Client: The target is a SPOR domain-containing protein from an Acidobacteriota bacterium, and the sequence may be just one domain of it. The binder is a nanobody of 122 residues. Both are numbered sequentially along the chains shown.
Target sequence: MTISCFAATEAQIQSISEGVKRAGLYDRYKERVYGEHIMITVQTRTFNERETVKTILRQAGIAEYIYEEENAA
Starting nanobody: QVQLVESGGGSVQAGGSLRLSCAASGSSFVILRMGWYRQAPGKQRELVAAIYMFGDTKYADFVKGRFTISRDNAKNTVYLQMNSLKPEDTAVYYCKARIVLLSGSYRAHDYWGQGTQVTVSS

Modelled complex:
Amino acid sequence: MTISCFAATEAQIQSISEGVKRAGLYDRYKERVYGEHIMITVQTRTFNERETVKTILRQAGIAEYIYEEENAA
Amino acid sequence: QVQLVESGGGSVQAGGSLRLSCAASGSSFVILRMGWYRQAPGKQRELVAAIYMFGDTKYADFVKGRFTISRDNAKNTVYLQMNSLKPEDTAVYYCKARIVLLSGSYRAHDYWGQGTQVTVSS
């Protein structure tokens, strides 16, 4: 499962990236720039990883995030 | 607003090849996933192939290496190269995409193309 969000500020980006590093998930962390929009994506493999990433995003003030299952049709 | 337009369908003899294209057009969007589905008369629509945001692919078992899905990110276009076509591949082929609109709440939506006919005669 991949969890994605759009960050509005550099402070949000820094908060998320540092949280992901501390959780040991930074090798699955990616940023993509779409004009003025910055998309952050984290690949997760377990329920605990998903809950950890959700907590990181919530603590950074992210209101909406997207789930994508890699094997969904 | 996003629109998906398929092209490249047609009639071929068994053993032939076709290349389908599906272009996404509109303003301010991100594609999370694109894929191809097919539907023969009297049958349910079934997955053929999908390509995910970071390049991972999935194929239905009946493809057996005959079809290849690929993507051109600069054109927001996905392709289905169909080789070694069989009469049982005859169907309408639909493009599907899961897309985030950047103009609002960053919600993901599913979009379908109009379909393109593929006919394989023996």
């Amino acid at each position: 499962m991949t969890i994605s969000c759009f960050a509005a500020t550099e402070a949000q980006i820094q908060s998320i990236s540092e949280g992901v590093k501390r959780a040991g998930l930074y090798d699955r962390y990616k940023e993509r720039v779409y004009g003025e929009h910055i998309m952050i994506t984290v690949q997760t493999r377990t329920f605990n990883e998903r809950e950890t990433v959700k907590t990181i995003l919530r603590q950074a003030g992210i209101a909406e995030y997207i789930y994508e299952e890699e094997n969904a049709a | 607003q996003v629109q998906l337009v398929e092209s490249g369908g047609g009639s071929v003899q068994a053993g032939g090849s076709l290349r389908l294209s599906c272009a996404a057009s509109g303003s301010s969007f991100v594609i999370l996933r694109m894929g191809w589905y097919r539907q023969a008369p009297g049958k349910q629509r079934e997955l053929v192939a999908a390509i995910y945001m970071f390049g991972d692919t999935k194929y239905a078992d009946f493809v057996k290496g005959r079809f290849t899905i690929s993507r051109d990110n600069a054109k927001n276009t996905v392709y289905l190269q169909m080789n070694s076509l069989k009469p049982e591949d005859t169907a309408v082929y639909y493009c599907k995409a899961r897309i985030v609109l950047l103009s609002g709440s960053y919600r993901a939506h599913d979009y379908w193309g109009q379909g393109t006919q593929v006919t394989v005669s023996s």
How does the starting design sit?

Consultant: All three binding loops take part. In CDR1, V30 lies against the target's Y34, and R33 forms a salt bridge with the target's E68. In CDR2, M53 rests on M39, F54 covers K30, R32 and T41, and Y52 and K58 hydrogen-bond to the backbone of E70 and N71. In CDR3, V100, L102 and Y106 gather around the target's F6, with I66 and H37 beside it, while R98 also pairs with E68. So the target offers a greasy patch, a basic stretch and an acidic edge. Bear in mind that the structures and the outcomes alike come from a prediction model, and no experiment has tested them.

Client: Take the starting design as the reference. The first change is L102Q, in CDR3, where L102 sits against the target's F6 and H37. Does L102Q cost us anything in binding to the target?

Consultant: Yes, binding is predicted to be lost, and the reference stays as it is. The model doesn't place Q102 reliably, so its contacts can't be read. A likely reason is polarity: glutamine is a poor match for a spot where leucine meets the ring of F6.

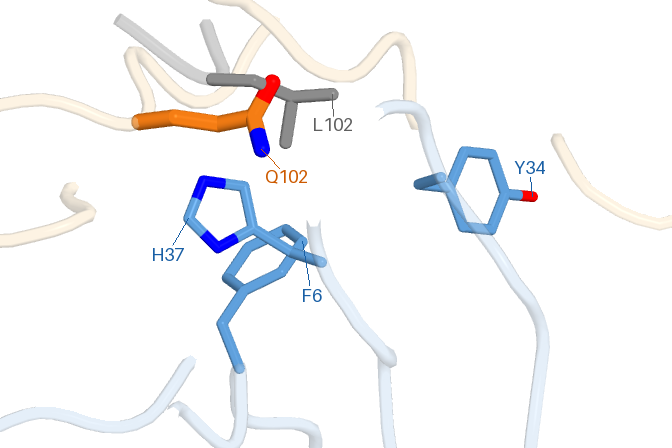
L102Q in close-up, with the old side chain in gray, the new one in orange and the target's F6, Y34 and H37 in blue. Only one of the repeated predictions is pictured each time, with dashes for its possible hydrogen bonds; the description keeps to bonds found in a majority of the models.

Client: Next is L32Y in CDR1. L32 only grazes the target's M39, I66 and E68. Verdict on L32Y?

Consultant: Detrimental, by prediction. The reference is unchanged. The pose of Y32 is too uncertain to interpret, so the contacts don't explain the loss. Tyrosine is bulkier and more polar than leucine, and either trait may be unwelcome here.

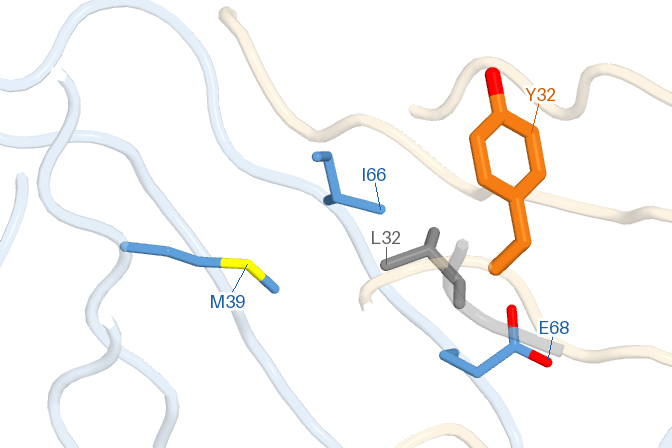
L32Y laid onto the earlier design's pose, near the target's M39, I66 and E68.

Client: Now a CDR2 change, Y52H. Y52 lies on the target's E70 and hydrogen-bonds to its backbone. Is the Y52H variant worth pursuing for binding?

Consultant: Yes, it is predicted to bind better, and H52 joins the reference. The contacts don't show why: H52 merely brushes E68, E69 and E70, and the hydrogen bond is gone. Histidine can carry a positive charge, which might suit three acidic neighbours, but that is a guess.

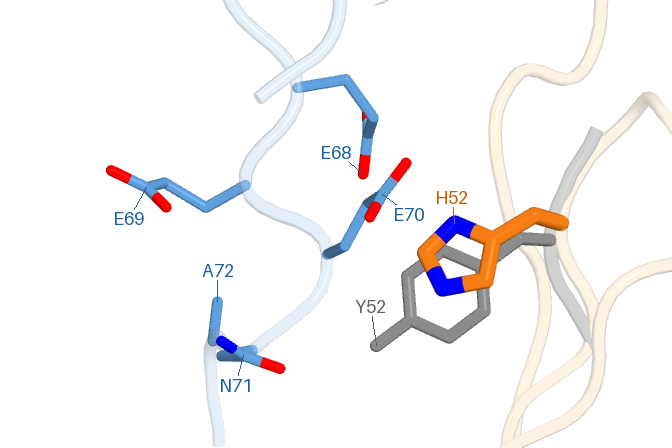
Y52H beside the target's E68, E69, E70, N71 and A72.

Client: The next design makes two changes to that reference, F29Y in CDR1 and Y106W in CDR3. F29 has no steady contact with the target. Y106 lies against F6 and H37 and hydrogen-bonds to H37. Describe the change in predicted affinity resulting from F29Y with Y106W.

Consultant: Predicted affinity falls steeply, so neither change is kept. Neither new side chain is placed with confidence. Tryptophan lacks tyrosine's hydroxyl, which may matter beside H37, but with two changes at once the blame can't yet be assigned.

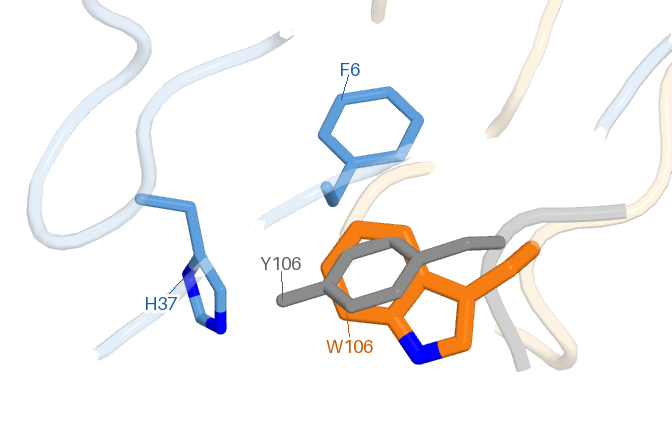
Y106W near the target's F6 and H37.

Client: F29Y returns, this time with H52Y, which restores the original tyrosine, and A108L in CDR3. H52 grazes the acidic run from E68 to E70, and A108 touches I66. Does this trio cost us anything in binding?

Consultant: Yes, binding is predicted to weaken, and the reference stands. None of the three new residues has a dependable pose, so the contacts offer no explanation, and the trio can't be split into good and bad parts.

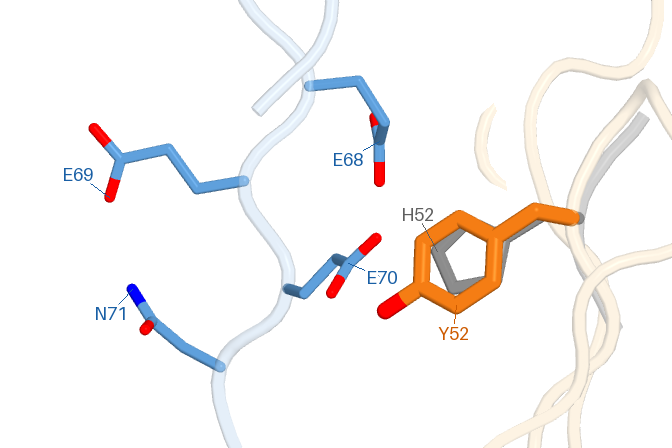
H52Y near the target's E68, E69, E70 and N71.

Client: Another trio: H52Y and F54Y in CDR2, with L101I in CDR3. F54 covers K30, R32 and T41, H52 touches the acidic run lightly, and L101 has no steady contact. Verdict on H52Y, F54Y and L101I together?

Consultant: Detrimental, as modelled, and nothing carries forward. The new contacts can't be trusted. F54Y adds a hydroxyl to a ring that is already well buried against the target, which may be unhelpful, but the three changes aren't separated.

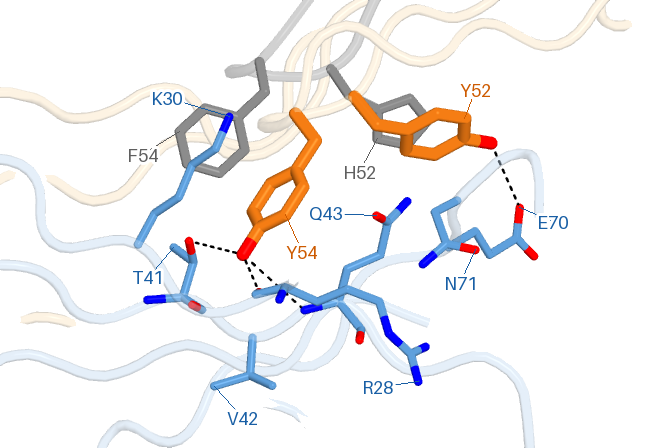
F54Y and H52Y, with the target's R28, K30, T41, V42, Q43, E70 and N71.

Client: Y106W now comes by itself. Y106 still has its hydrogen bond to H37 and its contact with F6. Is the Y106W variant worth pursuing for binding?

Consultant: No, it is predicted to bind far worse, and Y106 stays. Here the change stands alone, so it is enough to cause a large loss without F29Y. W106 has no reliable pose, but the missing hydroxyl remains a plausible reason.

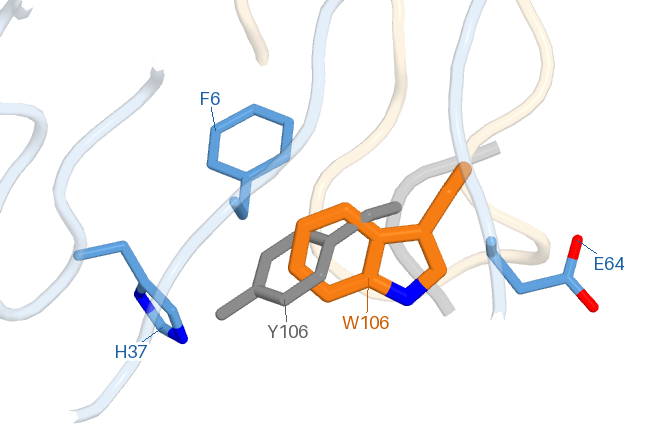
Y106W by itself, near the target's F6, H37 and E64.

Client: Three changes next: R33G in CDR1, F54W in CDR2 and Y106R in CDR3. R33 pairs with E68, F54 covers K30, R32 and T41, and Y106 holds F6 and H37. Describe the change in predicted affinity resulting from this set.

Consultant: Predicted affinity falls a long way, and the reference is untouched. No new contact can be read with confidence. The set removes a charge partner for E68 and puts a charged side chain beside F6, and either could hurt, though their shares are unknown.

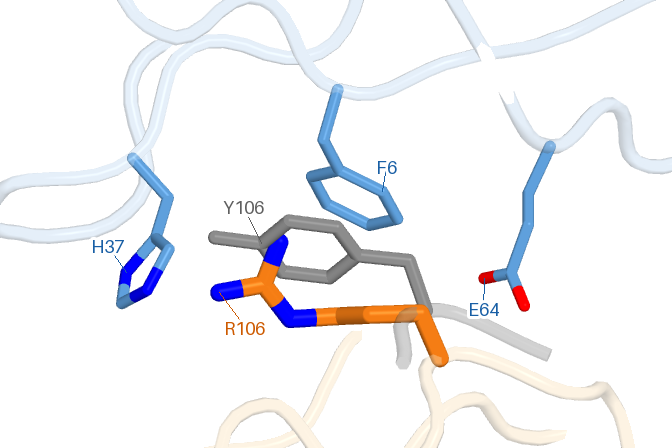
Y106R near the target's F6, H37 and E64.

Client: A pair: F29Y again, with M53D in CDR2. F29 still touches nothing steadily, and M53 rests on M39. Do F29Y and M53D cost us anything in binding to the target?

Consultant: No, the pair is predicted to gain binding, and both changes enter the reference. D53 forms a salt bridge with R32, and its backbone hydrogen-bonds to K30. Y29 still has no steady contact. F54 gives up R32 but reaches T2 and R28, V30 adds M39, and a salt bridge from R107 to E64 disappears. An acid facing basic residues is the likely benefit, though F29Y isn't ruled out as a contributor.

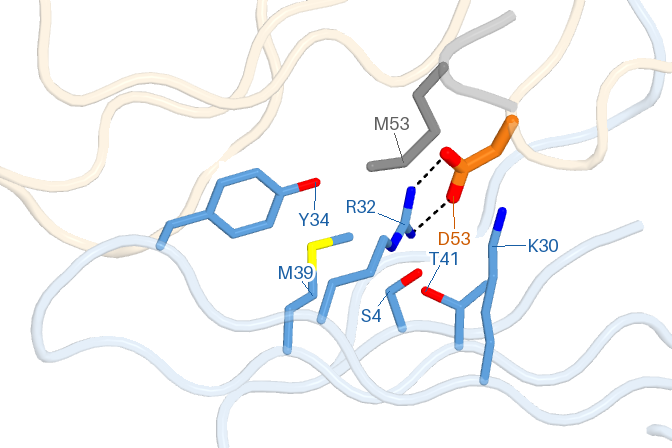
M53D among the target's S4, K30, R32, Y34, M39 and T41.

Client: Against this new reference, Y106W is tried alone once more. Y106 has the same contacts with F6 and H37. Verdict on Y106W?

Consultant: Detrimental again in the predictions, so Y106 is kept. This time the pose is readable. W106 still covers F6 and H37 but has no hydrogen bond to H37, and L102 loses its contact with H37. F54 gains V42, which evidently doesn't compensate. The lost hydrogen bond is the likeliest cost.

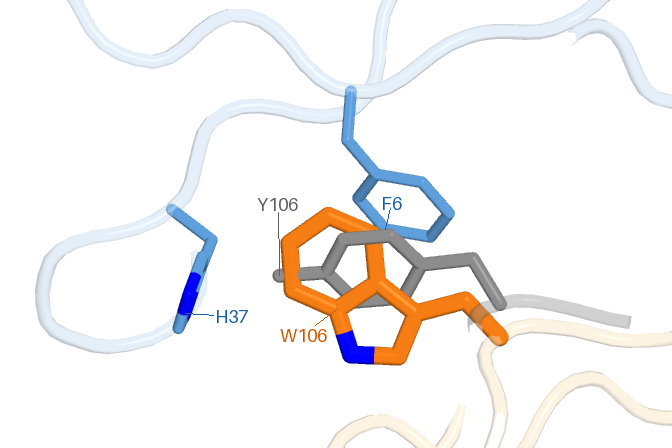
Y106W on the updated reference, with the target's F6 and H37.

Client: Now H52Y, D53T and L102I together. H52 lightly touches E70, D53 holds K30 and R32, and L102 lies against F6, Y34 and H37. Is this variant worth pursuing for binding?

Consultant: No, it is predicted to bind far worse, and all three are dropped. The new side chains aren't placed reliably. Threonine has no charge to offer R32, which is a reasonable suspect, but the other two changes may share the blame.

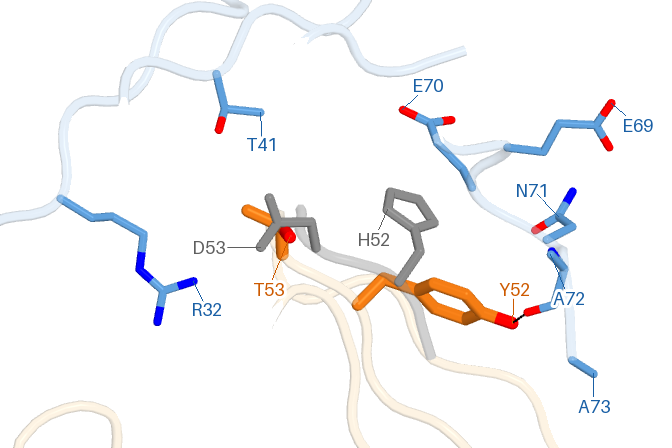
H52Y and D53T near the target's R32, T41, E69, E70, N71, A72 and A73.

Client: A108L appears alone. A108 has only a light contact with the target's I66 and E68. Describe the change in predicted affinity resulting from A108L.

Consultant: Predicted affinity falls, and A108 remains. L108 does settle against I66, and R33 gains a hydrogen bond to the backbone of E70. But K58 loses its hydrogen bond to the backbone of N71, and Y37 loses A73. The larger side chain may gain grease locally at the expense of its neighbours.

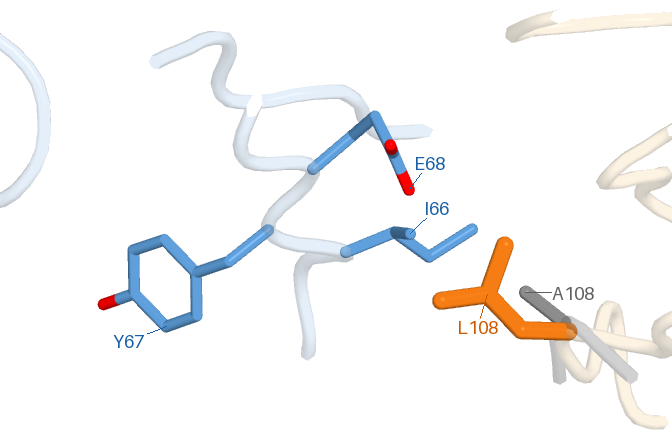
A108L beside the target's I66, Y67 and E68.

Client: What if A108L is joined by Y106W? Y106 holds F6 and H37, and A108 grazes I66 and E68. Does the pair cost us anything in binding?

Consultant: Yes, binding is predicted to be lost, and the reference holds. W106 shifts to F6, E64 and I66, leaving H37 altogether, while L108 covers I66 and E68. R33 and H52 pick up contacts, but K58 again loses N71 and Y37 loses A73. The absent H37 hydrogen bond fits the earlier tryptophan results.

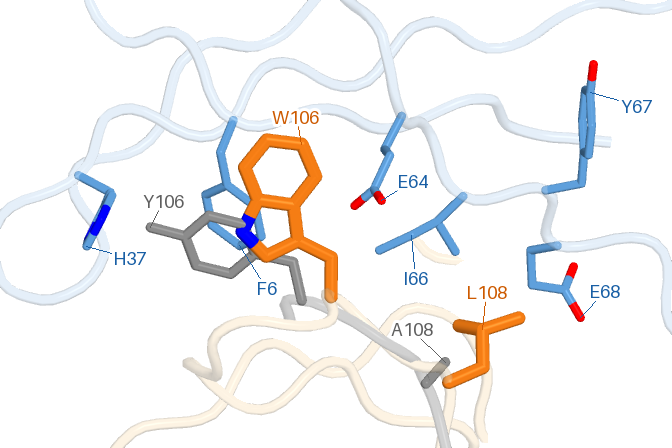
Y106W and A108L, with the target's F6, H37, E64, I66, Y67 and E68.

Client: Now R33S in CDR1, H52Y in CDR2 and A108L in CDR3. R33 has its salt bridge with E68, H52 touches E70 lightly, and A108 grazes I66 and E68. Verdict on the three together?

Consultant: Beneficial, and by a large predicted margin. All three enter the reference, so position 52 is tyrosine again. S33 hydrogen-bonds to E68, Y52 lies on E70 and hydrogen-bonds to the backbone of E70 and A72, and L108 covers I66 and E68. F54 adds V42, and only Y37's contact with A73 is lost. The fuller set of contacts is a likely reason, but no single change can claim the credit. A108L failed alone, so its value seems to depend on its company.

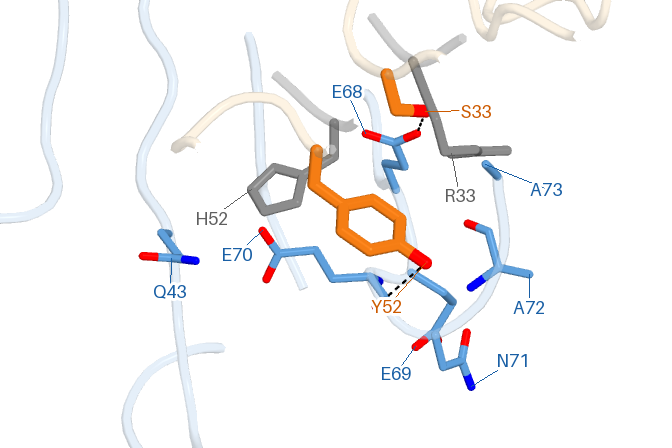
R33S and H52Y near the target's Q43, E68, E69, E70, N71, A72 and A73.

Client: Next, T57I in CDR2 with Y106W. T57 has no steady contact, and Y106 keeps its place on F6 and H37. Is this variant worth pursuing for binding?

Consultant: No, it is predicted to bind far worse, and the reference stays. I57 still touches nothing steadily. W106 covers F6 and H37 without the hydrogen bond. Also gone are hydrogen bonds from Y52 to A72 and from K58 to N71, and L102's contact with H37. Tryptophan's missing hydroxyl is again the likely weakness, though T57I could add to it.

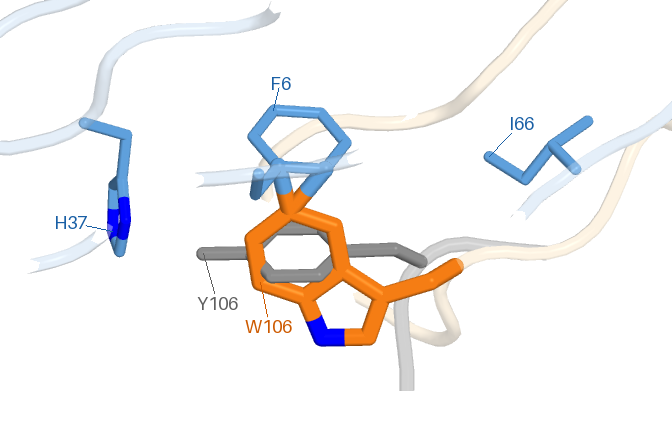
Y106W near the target's F6, H37 and I66.

Client: And F54P with Y106R? F54 now spans T2, R28, Y29, K30, T41, V42 and Q43, and Y106 holds F6 and H37. Describe the change in predicted affinity.

Consultant: Predicted affinity falls far, and neither change is kept. The new contacts are unreadable. Proline has no aromatic ring to cover that broad surface, and arginine brings charge to F6, so both are plausible causes.

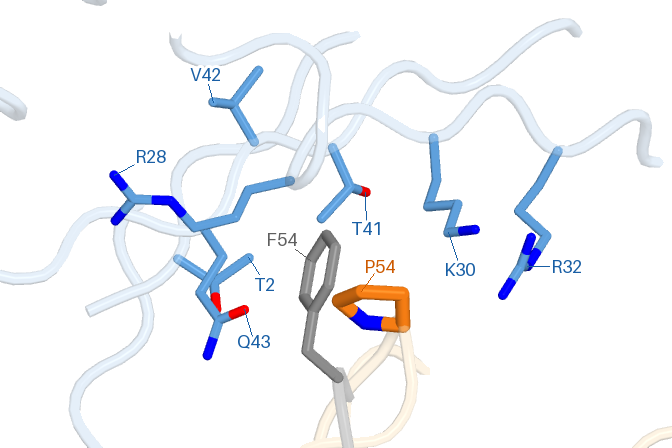
F54P, with the target's T2, R28, K30, R32, T41, V42 and Q43.

Client: Which design comes out on top, then?

Consultant: The reference carrying F29Y, R33S, M53D and A108L, with the original Y52 back in place. It is predicted to be far better than the start, and its modelled interface is confident.
Best design: QVQLVESGGGSVQAGGSLRLSCAASGSSYVILSMGWYRQAPGKQRELVAAIYDFGDTKYADFVKGRFTISRDNAKNTVYLQMNSLKPEDTAVYYCKARIVLLSGSYRLHDYWGQGTQVTVSS

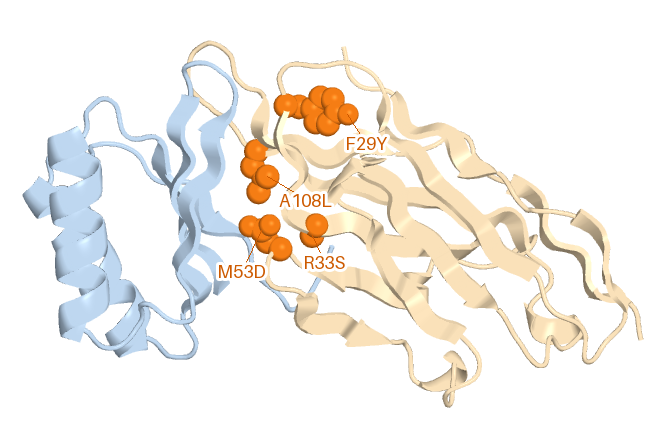
The whole complex, with the target in pale blue, the nanobody in pale orange and the side chains that differ from the start as orange spheres.

Client: What does this target want from a binder?

Consultant: The predictions favor a greasy CDR3 centred on F6. Keep tyrosine at 106, since tryptophan falls short every time, twice as the only change, and arginine appears only in losing combinations. Keep leucine at 102: glutamine loses alone, and isoleucine loses in company. V100, on F6 and I66, is untested.

In CDR2, F54 looks like the broad anchor, as tyrosine, tryptophan and proline all sit in losing sets, though never alone. An acid at 53 suits K30 and R32, with some doubt because it arrived alongside F29Y.

Along the acidic edge, context decides. Histidine at 52 beats tyrosine in the original setting, yet tyrosine returns in the best design. There, serine at 33 and leucine at 108 accompany it, and leucine at 108 loses without them. Leucine at 32 is preferred to tyrosine.

What to avoid is polarity or charge against F6, loss of the H37 hydrogen bond, and judging positions 33, 52 and 108 one at a time.